# Fitting a helical minibinder to a thioesterase-like domain

How does a small protein cover a surface that mixes oily side chains with charged ones? Burying a leucine is generally favorable, but taking water away from a charged or polar group has a cost that a suitable partner must repay. Our target, a fluoroacetyl-CoA-specific thioesterase-like domain-containing protein from Pseudomonadota, poses this problem across a site made mostly of helices and strands.

Target sequence: MSETARLVIGAKGHAALTVTEAESAPRIGSGTIAVLATPVMIRLMEAAALDAVEDSLPEGHHSLGVKLDVAHTAATPVGMRVEAEAELTAIDGRTLTFRVEARDAVETIGAGTHVRVVVEGARFLQRLARKTQAR

Starting 74-residue minibinder: SREERKERRIIEVFEGYMGKLKELRQAHRKSLREARANGASEEKIEELENAYLAETKRAEKKFVKEFAAVEKAN

Every structure and outcome here is a model's prediction, with no experiment behind it.

At the start, the binder's first helix runs past target L125 and H62 to the acidic group D51, E54 and D55. Its second helix meets target strand residues A16, L17, T18 and R81. Each round edits the current lead, the best design so far, and is compared with it.

## Round 1: I10W + E15S

In this model, I10W + E15S appears to leave the binder far worse at binding. In the lead's first helix, I10 rests against target L125 and E15 hydrogen-bonds to target H62. The variant cannot be placed reliably. Tryptophan may be too bulky, or serine too short to reach the histidine, but the pair does not tell us which.

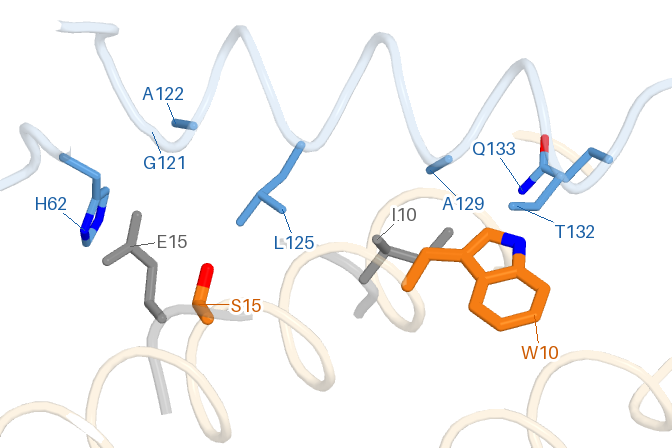
I10W and E15S near target H62 and L125, with old side chains gray, new ones orange and target residues blue. Each close-up shows one of several predicted models, with close polar atoms joined by dashes; the text follows the consensus of the predictions, so the two can differ.

## Round 2: R29K + T56K

The predicted effect of R29K + T56K on binding is strongly detrimental. Binder R29 forms salt bridges with target D51 and D55 and hydrogen-bonds to the D51 backbone, while binder T56 only grazes target R43. No dependable complex emerges. Lysine keeps the charge but lacks arginine's broad, flat hydrogen-bonding group, and K56 might also repel target R43.

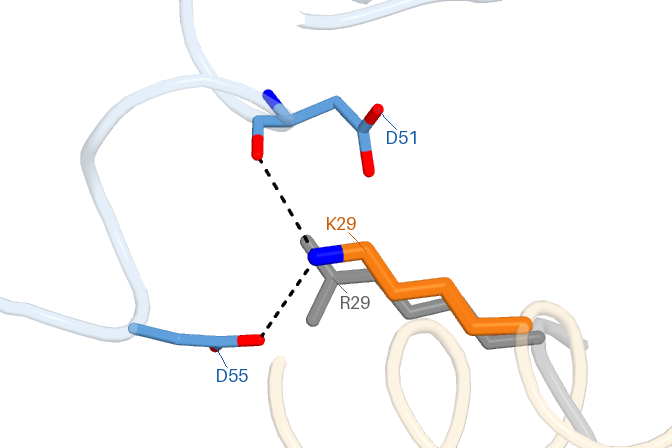
R29K beside target D51 and D55.

## Round 3: E7L + E46V

Grafting E7L + E46V onto the current lead greatly improves its predicted grip. Binder E7 hardly reaches target Q126, whereas L7 nestles against both L125 and Q126, plausibly extending the nonpolar face of the first helix. In the second helix, V46 remains as marginal to target T18 and R81 as the glutamate is.

Elsewhere, binder E15, K22 and E49 gain packing against target H62, D55 and R81, respectively, while binder I10 loses target L125 and binder N50 loses target T18. The leucine offers the readier explanation, but neither edit is tested alone. Both are carried forward.

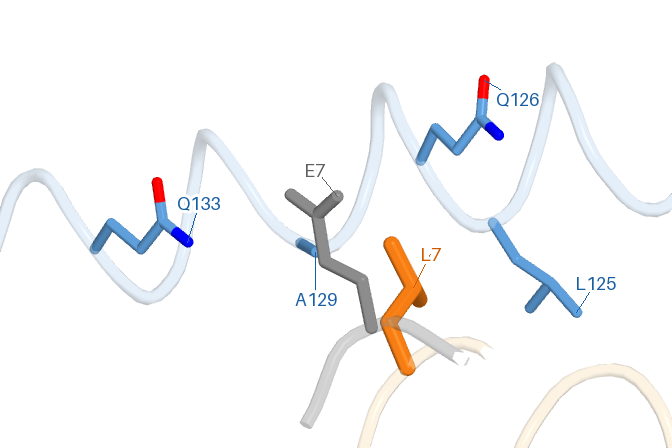
E7L with target L125, Q126, A129 and Q133.

## Round 4: M18Q

For the M18Q variant, the computed verdict is beneficial. Methionine and glutamine both lie against target H62 from the first helix, so the contacts do not explain the gain. An amide of similar length may simply suit the polar surroundings better. Q18 joins the current lead.

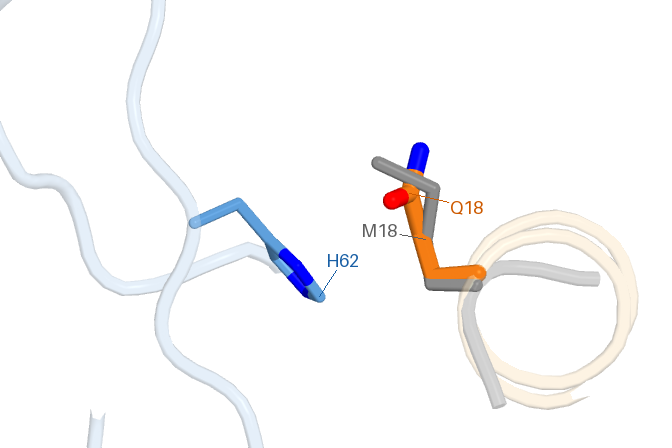
M18Q next to target H62.

## Round 5: F14P + R29K

After F14P + R29K, the binder is predicted to hold the target much more loosely than the current lead does. Binder F14 spans target H62 and L125, and binder R29 pairs with the target aspartates. The variant's placement is uncertain. Proline removes the aromatic ring and tends to disrupt helices, which could compound any cost of the lysine.

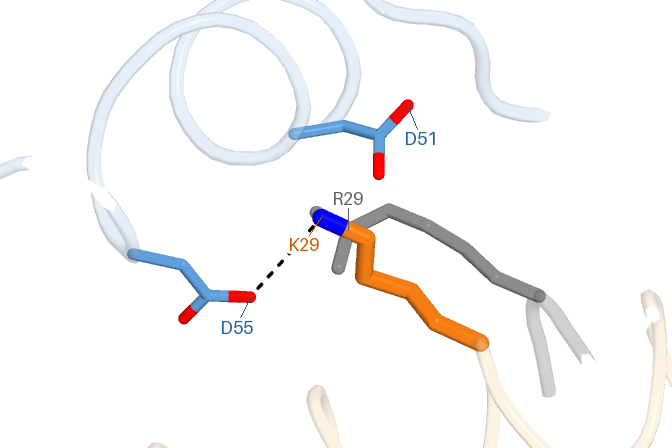
R29K shown with target D51 and D55.

## Round 6: Q18N + L53M

Q18N + L53M appears, in the model, to make a far poorer binder. Binder N18 still touches target H62, and binder M53, like the leucine, sits against target L17. Binder E15 loses its packing against target H62, while binder K57 gains a salt bridge to target E23. The shorter amide may unsettle the fit around the histidine, though these modest shifts hardly explain so large a drop.

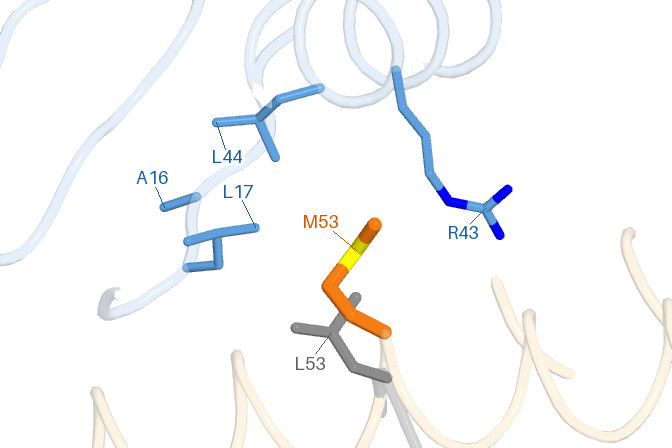
L53M among target A16, L17, R43 and L44.

## Round 7: R29T + E49S

The modelled effect of R29T + E49S on binding is very unfavorable. In the lead, R29 forms salt bridges to target D51 and D55, and E49 pairs with target R81. The model finds no trustworthy arrangement for the variant. Short, neutral side chains cannot form ion pairs, so each helix probably loses an attachment.

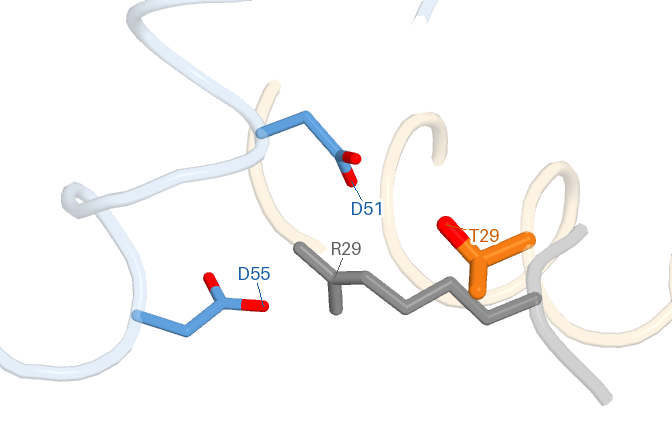
R29T near target D51 and D55.

## Round 8: Q18K + L53Y

Adding Q18K + L53Y to the current lead sharply loosens its computed grip. Binder K18 keeps contact with target H62 and adds a salt bridge to E54 and a hydrogen bond to the H61 backbone. Binder Y53 keeps target L17 and hydrogen-bonds to R43. However, binder F14 and E15 both lose their packing against target H62. The new polar bonds may not repay that loss and the cost of shedding water.

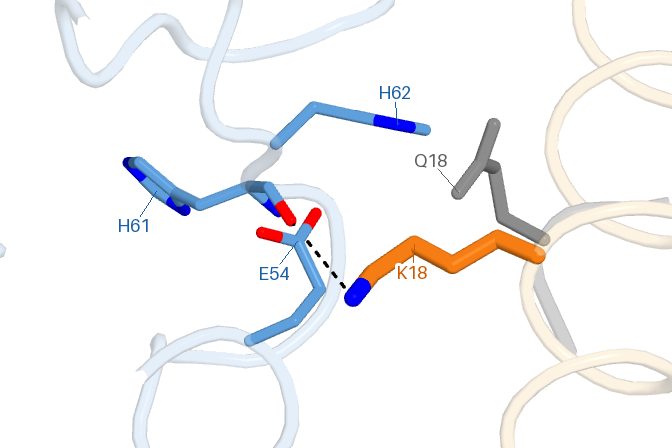
Q18K with target E54, H61 and H62.

## Round 9: E15R + R36M

The model judges E15R + R36M highly detrimental. Binder E15 both touches and hydrogen-bonds to target H62, while binder R36 sits near the like charge of target R81. The new contacts cannot be read with confidence. Methionine should relieve that repulsion, so suspicion falls on R15, which replaces a hydrogen-bond acceptor with a long, positive donor.

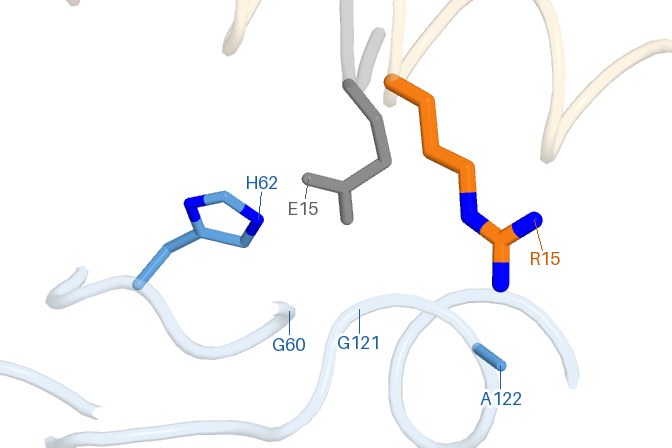
E15R near target G60, H62, G121 and A122.

## Round 10: F14L + K57N

With F14L + K57N, the expected hold is much looser than the lead's, and no clear binding geometry emerges. Binder K57 has no persistent target partner, whereas binder F14 lies against target H62 and L125. Leucine may be too small to span them as the ring does, although asparagine could also weaken the second helix.

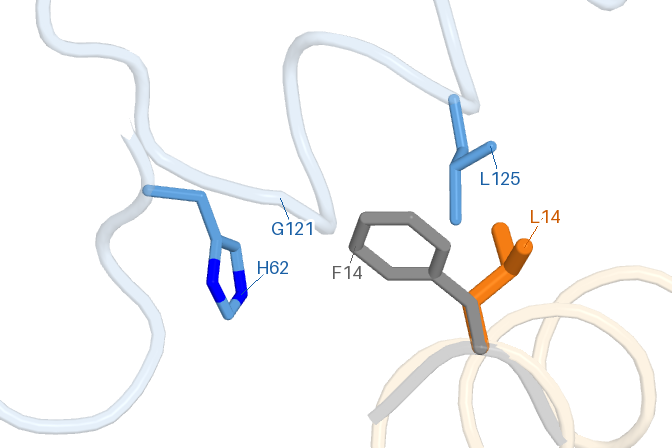
F14L, laid onto the earlier design's pose, with target H62, G121 and L125.

## Round 11: L7M + R29Y

In this model, L7M + R29Y leaves the design far less able to bind. The lead sets L7 against target L125 and Q126, and R29 against the target aspartates. Where the variant sits is unresolved. Methionine at least stays nonpolar, so exchanging the positive charge for a neutral ring seems the likelier cause.

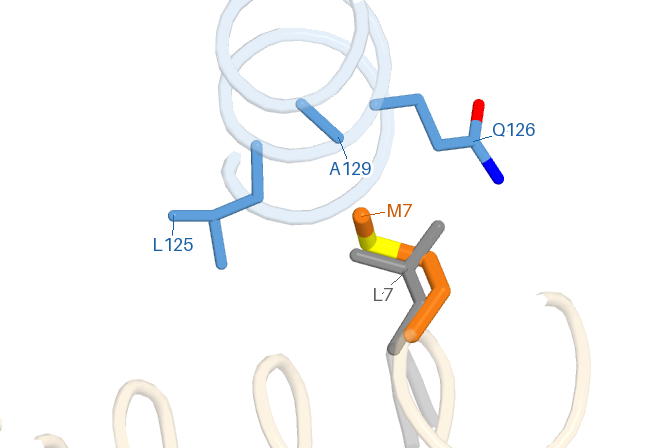
L7M beside target L125, Q126 and A129.

## Round 12: L53N + F67W

The predicted effect of L53N + F67W on binding is favorable. Both positions lie in the binder's second helix. N53 trades leucine's contact with target L17 for a hydrogen bond to the backbone of target A16. Binder F67, against target L128 at the start, has no stable contact in the current lead, whereas W67 reaches target L125.

An amide suits an accessible strand backbone, and a larger ring can reach a more distant leucine. Either or both may account for the gain, and both are carried forward.

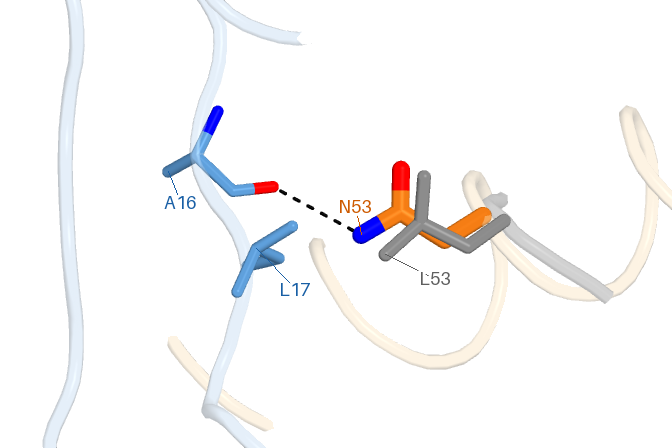
L53N alongside target A16 and L17.

## Round 13: I11L + F14Y

Grafting I11L + F14Y onto the current lead leaves its modelled grip essentially unchanged. Binder L11 keeps isoleucine's contacts with target A122 and L125, and binder Y14 keeps the ring against target H62 and L125. Binder W67 also picks up target L128. These conservative swaps apparently preserve the fit, and the lead stays as it is.

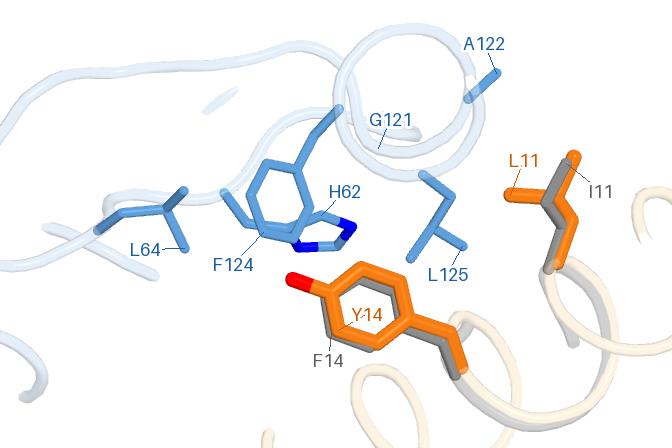
I11L and F14Y with target residues including H62, A122 and L125.

## Round 14: I10Y

For I10Y, the computed verdict is inconsequential. Binder I10 is back against target L125 in the current lead, and tyrosine only brushes that leucine. Since weakening the contact makes little difference, it is probably peripheral. The edit is not kept.

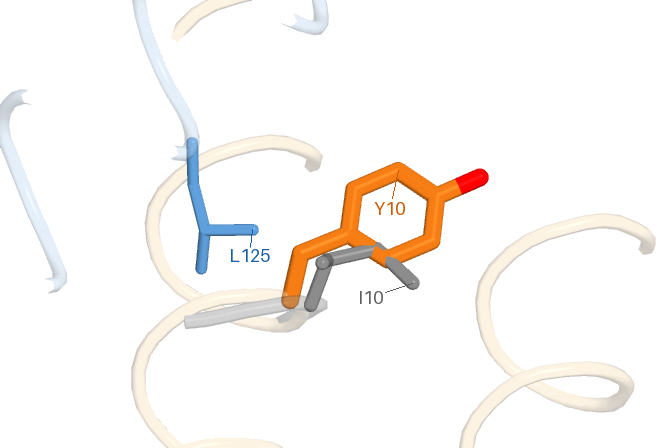
I10Y next to target L125.

## Round 15: E49P + K57R

After E49P + K57R, the binder is expected to hold on more loosely than the current lead does. Binder P49 still touches target A16 but loses glutamate's packing and salt bridge with R81. Binder R57 brings a positive charge near target R43, where lysine has no lasting contact. Meanwhile, binder V46 settles against target R81, and binder N50 regains its hydrogen bond to the target T18 backbone. The lost ion pair, repulsion or helix strain may outweigh those gains.

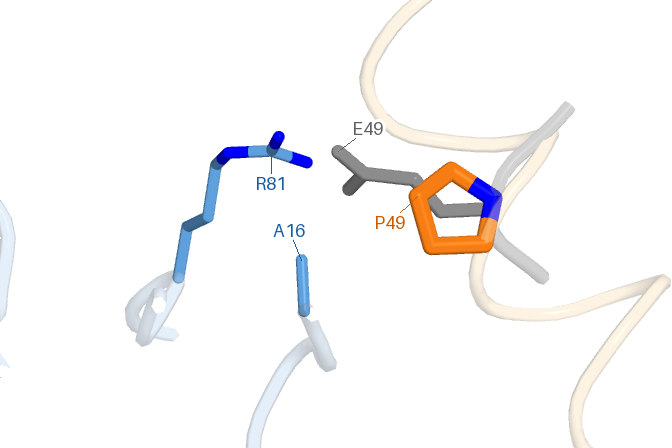
E49P with target A16 and R81.

## Round 16: R25Y + R29A

R25Y + R29A appears to leave the modelled binder far worse at binding. Binder R25 lies along target E54 and forms a salt bridge with D55, one helical turn from binder R29 and its bonds to target D51 and D55. The variant has no convincing docked position. Removing both charges probably leaves this acidic patch poorly matched.

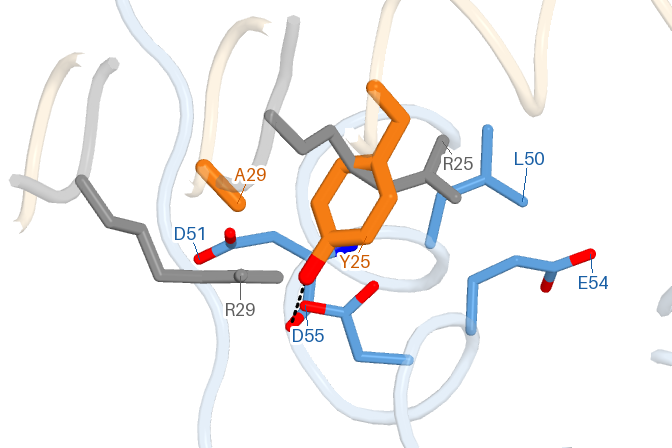
R25Y and R29A with target L50, D51, E54 and D55.

## The resulting design

The best of the series is the round 12 variant, carrying E7L + M18Q + E46V + L53N + F67W. It is predicted to bind far better than the start, and its interface is modelled with confidence.

Final sequence: SREERKLRRIIEVFEGYQGKLKELRQAHRKSLREARANGASEEKIVELENAYNAETKRAEKKFVKEWAAVEKAN

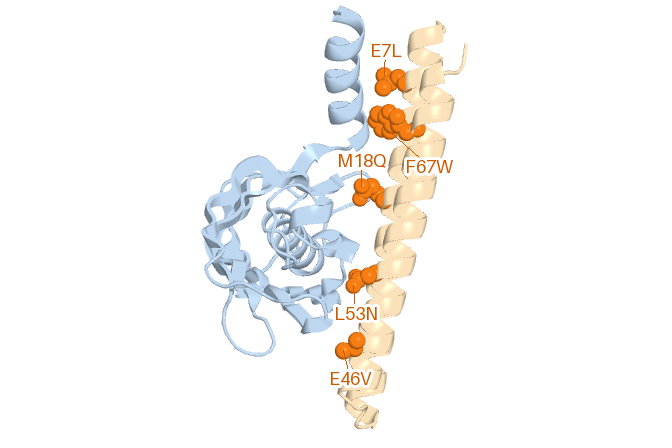
The whole final complex, with the target pale blue, the binder pale orange and side chains that differ from the start as orange spheres.

## What this target wants from a binder

Around target L125, the predictions favor a nonpolar cluster: binder leucine at 7, isoleucine or leucine at 11, phenylalanine or tyrosine at 14, and tryptophan at 67. Binder position 10 tolerates isoleucine or tyrosine. Beside target H62, they favor binder glutamate at 15 and glutamine at 18, the latter being the only gain isolated by a single edit.

Opposite target D51, E54 and D55, they favor binder arginines at 25 and 29. Every variant lacking R29 fares far worse, although each carries a second edit. Along the target strands, they favor binder glutamate at 49 for target R81 and binder asparagine at 53 for the target A16 backbone.

With the caution that paired edits require, the predictions argue against removing these salt bridges, putting proline in either helix, losing the ring at binder position 14, or gaining polar bonds at the expense of packing around target H62.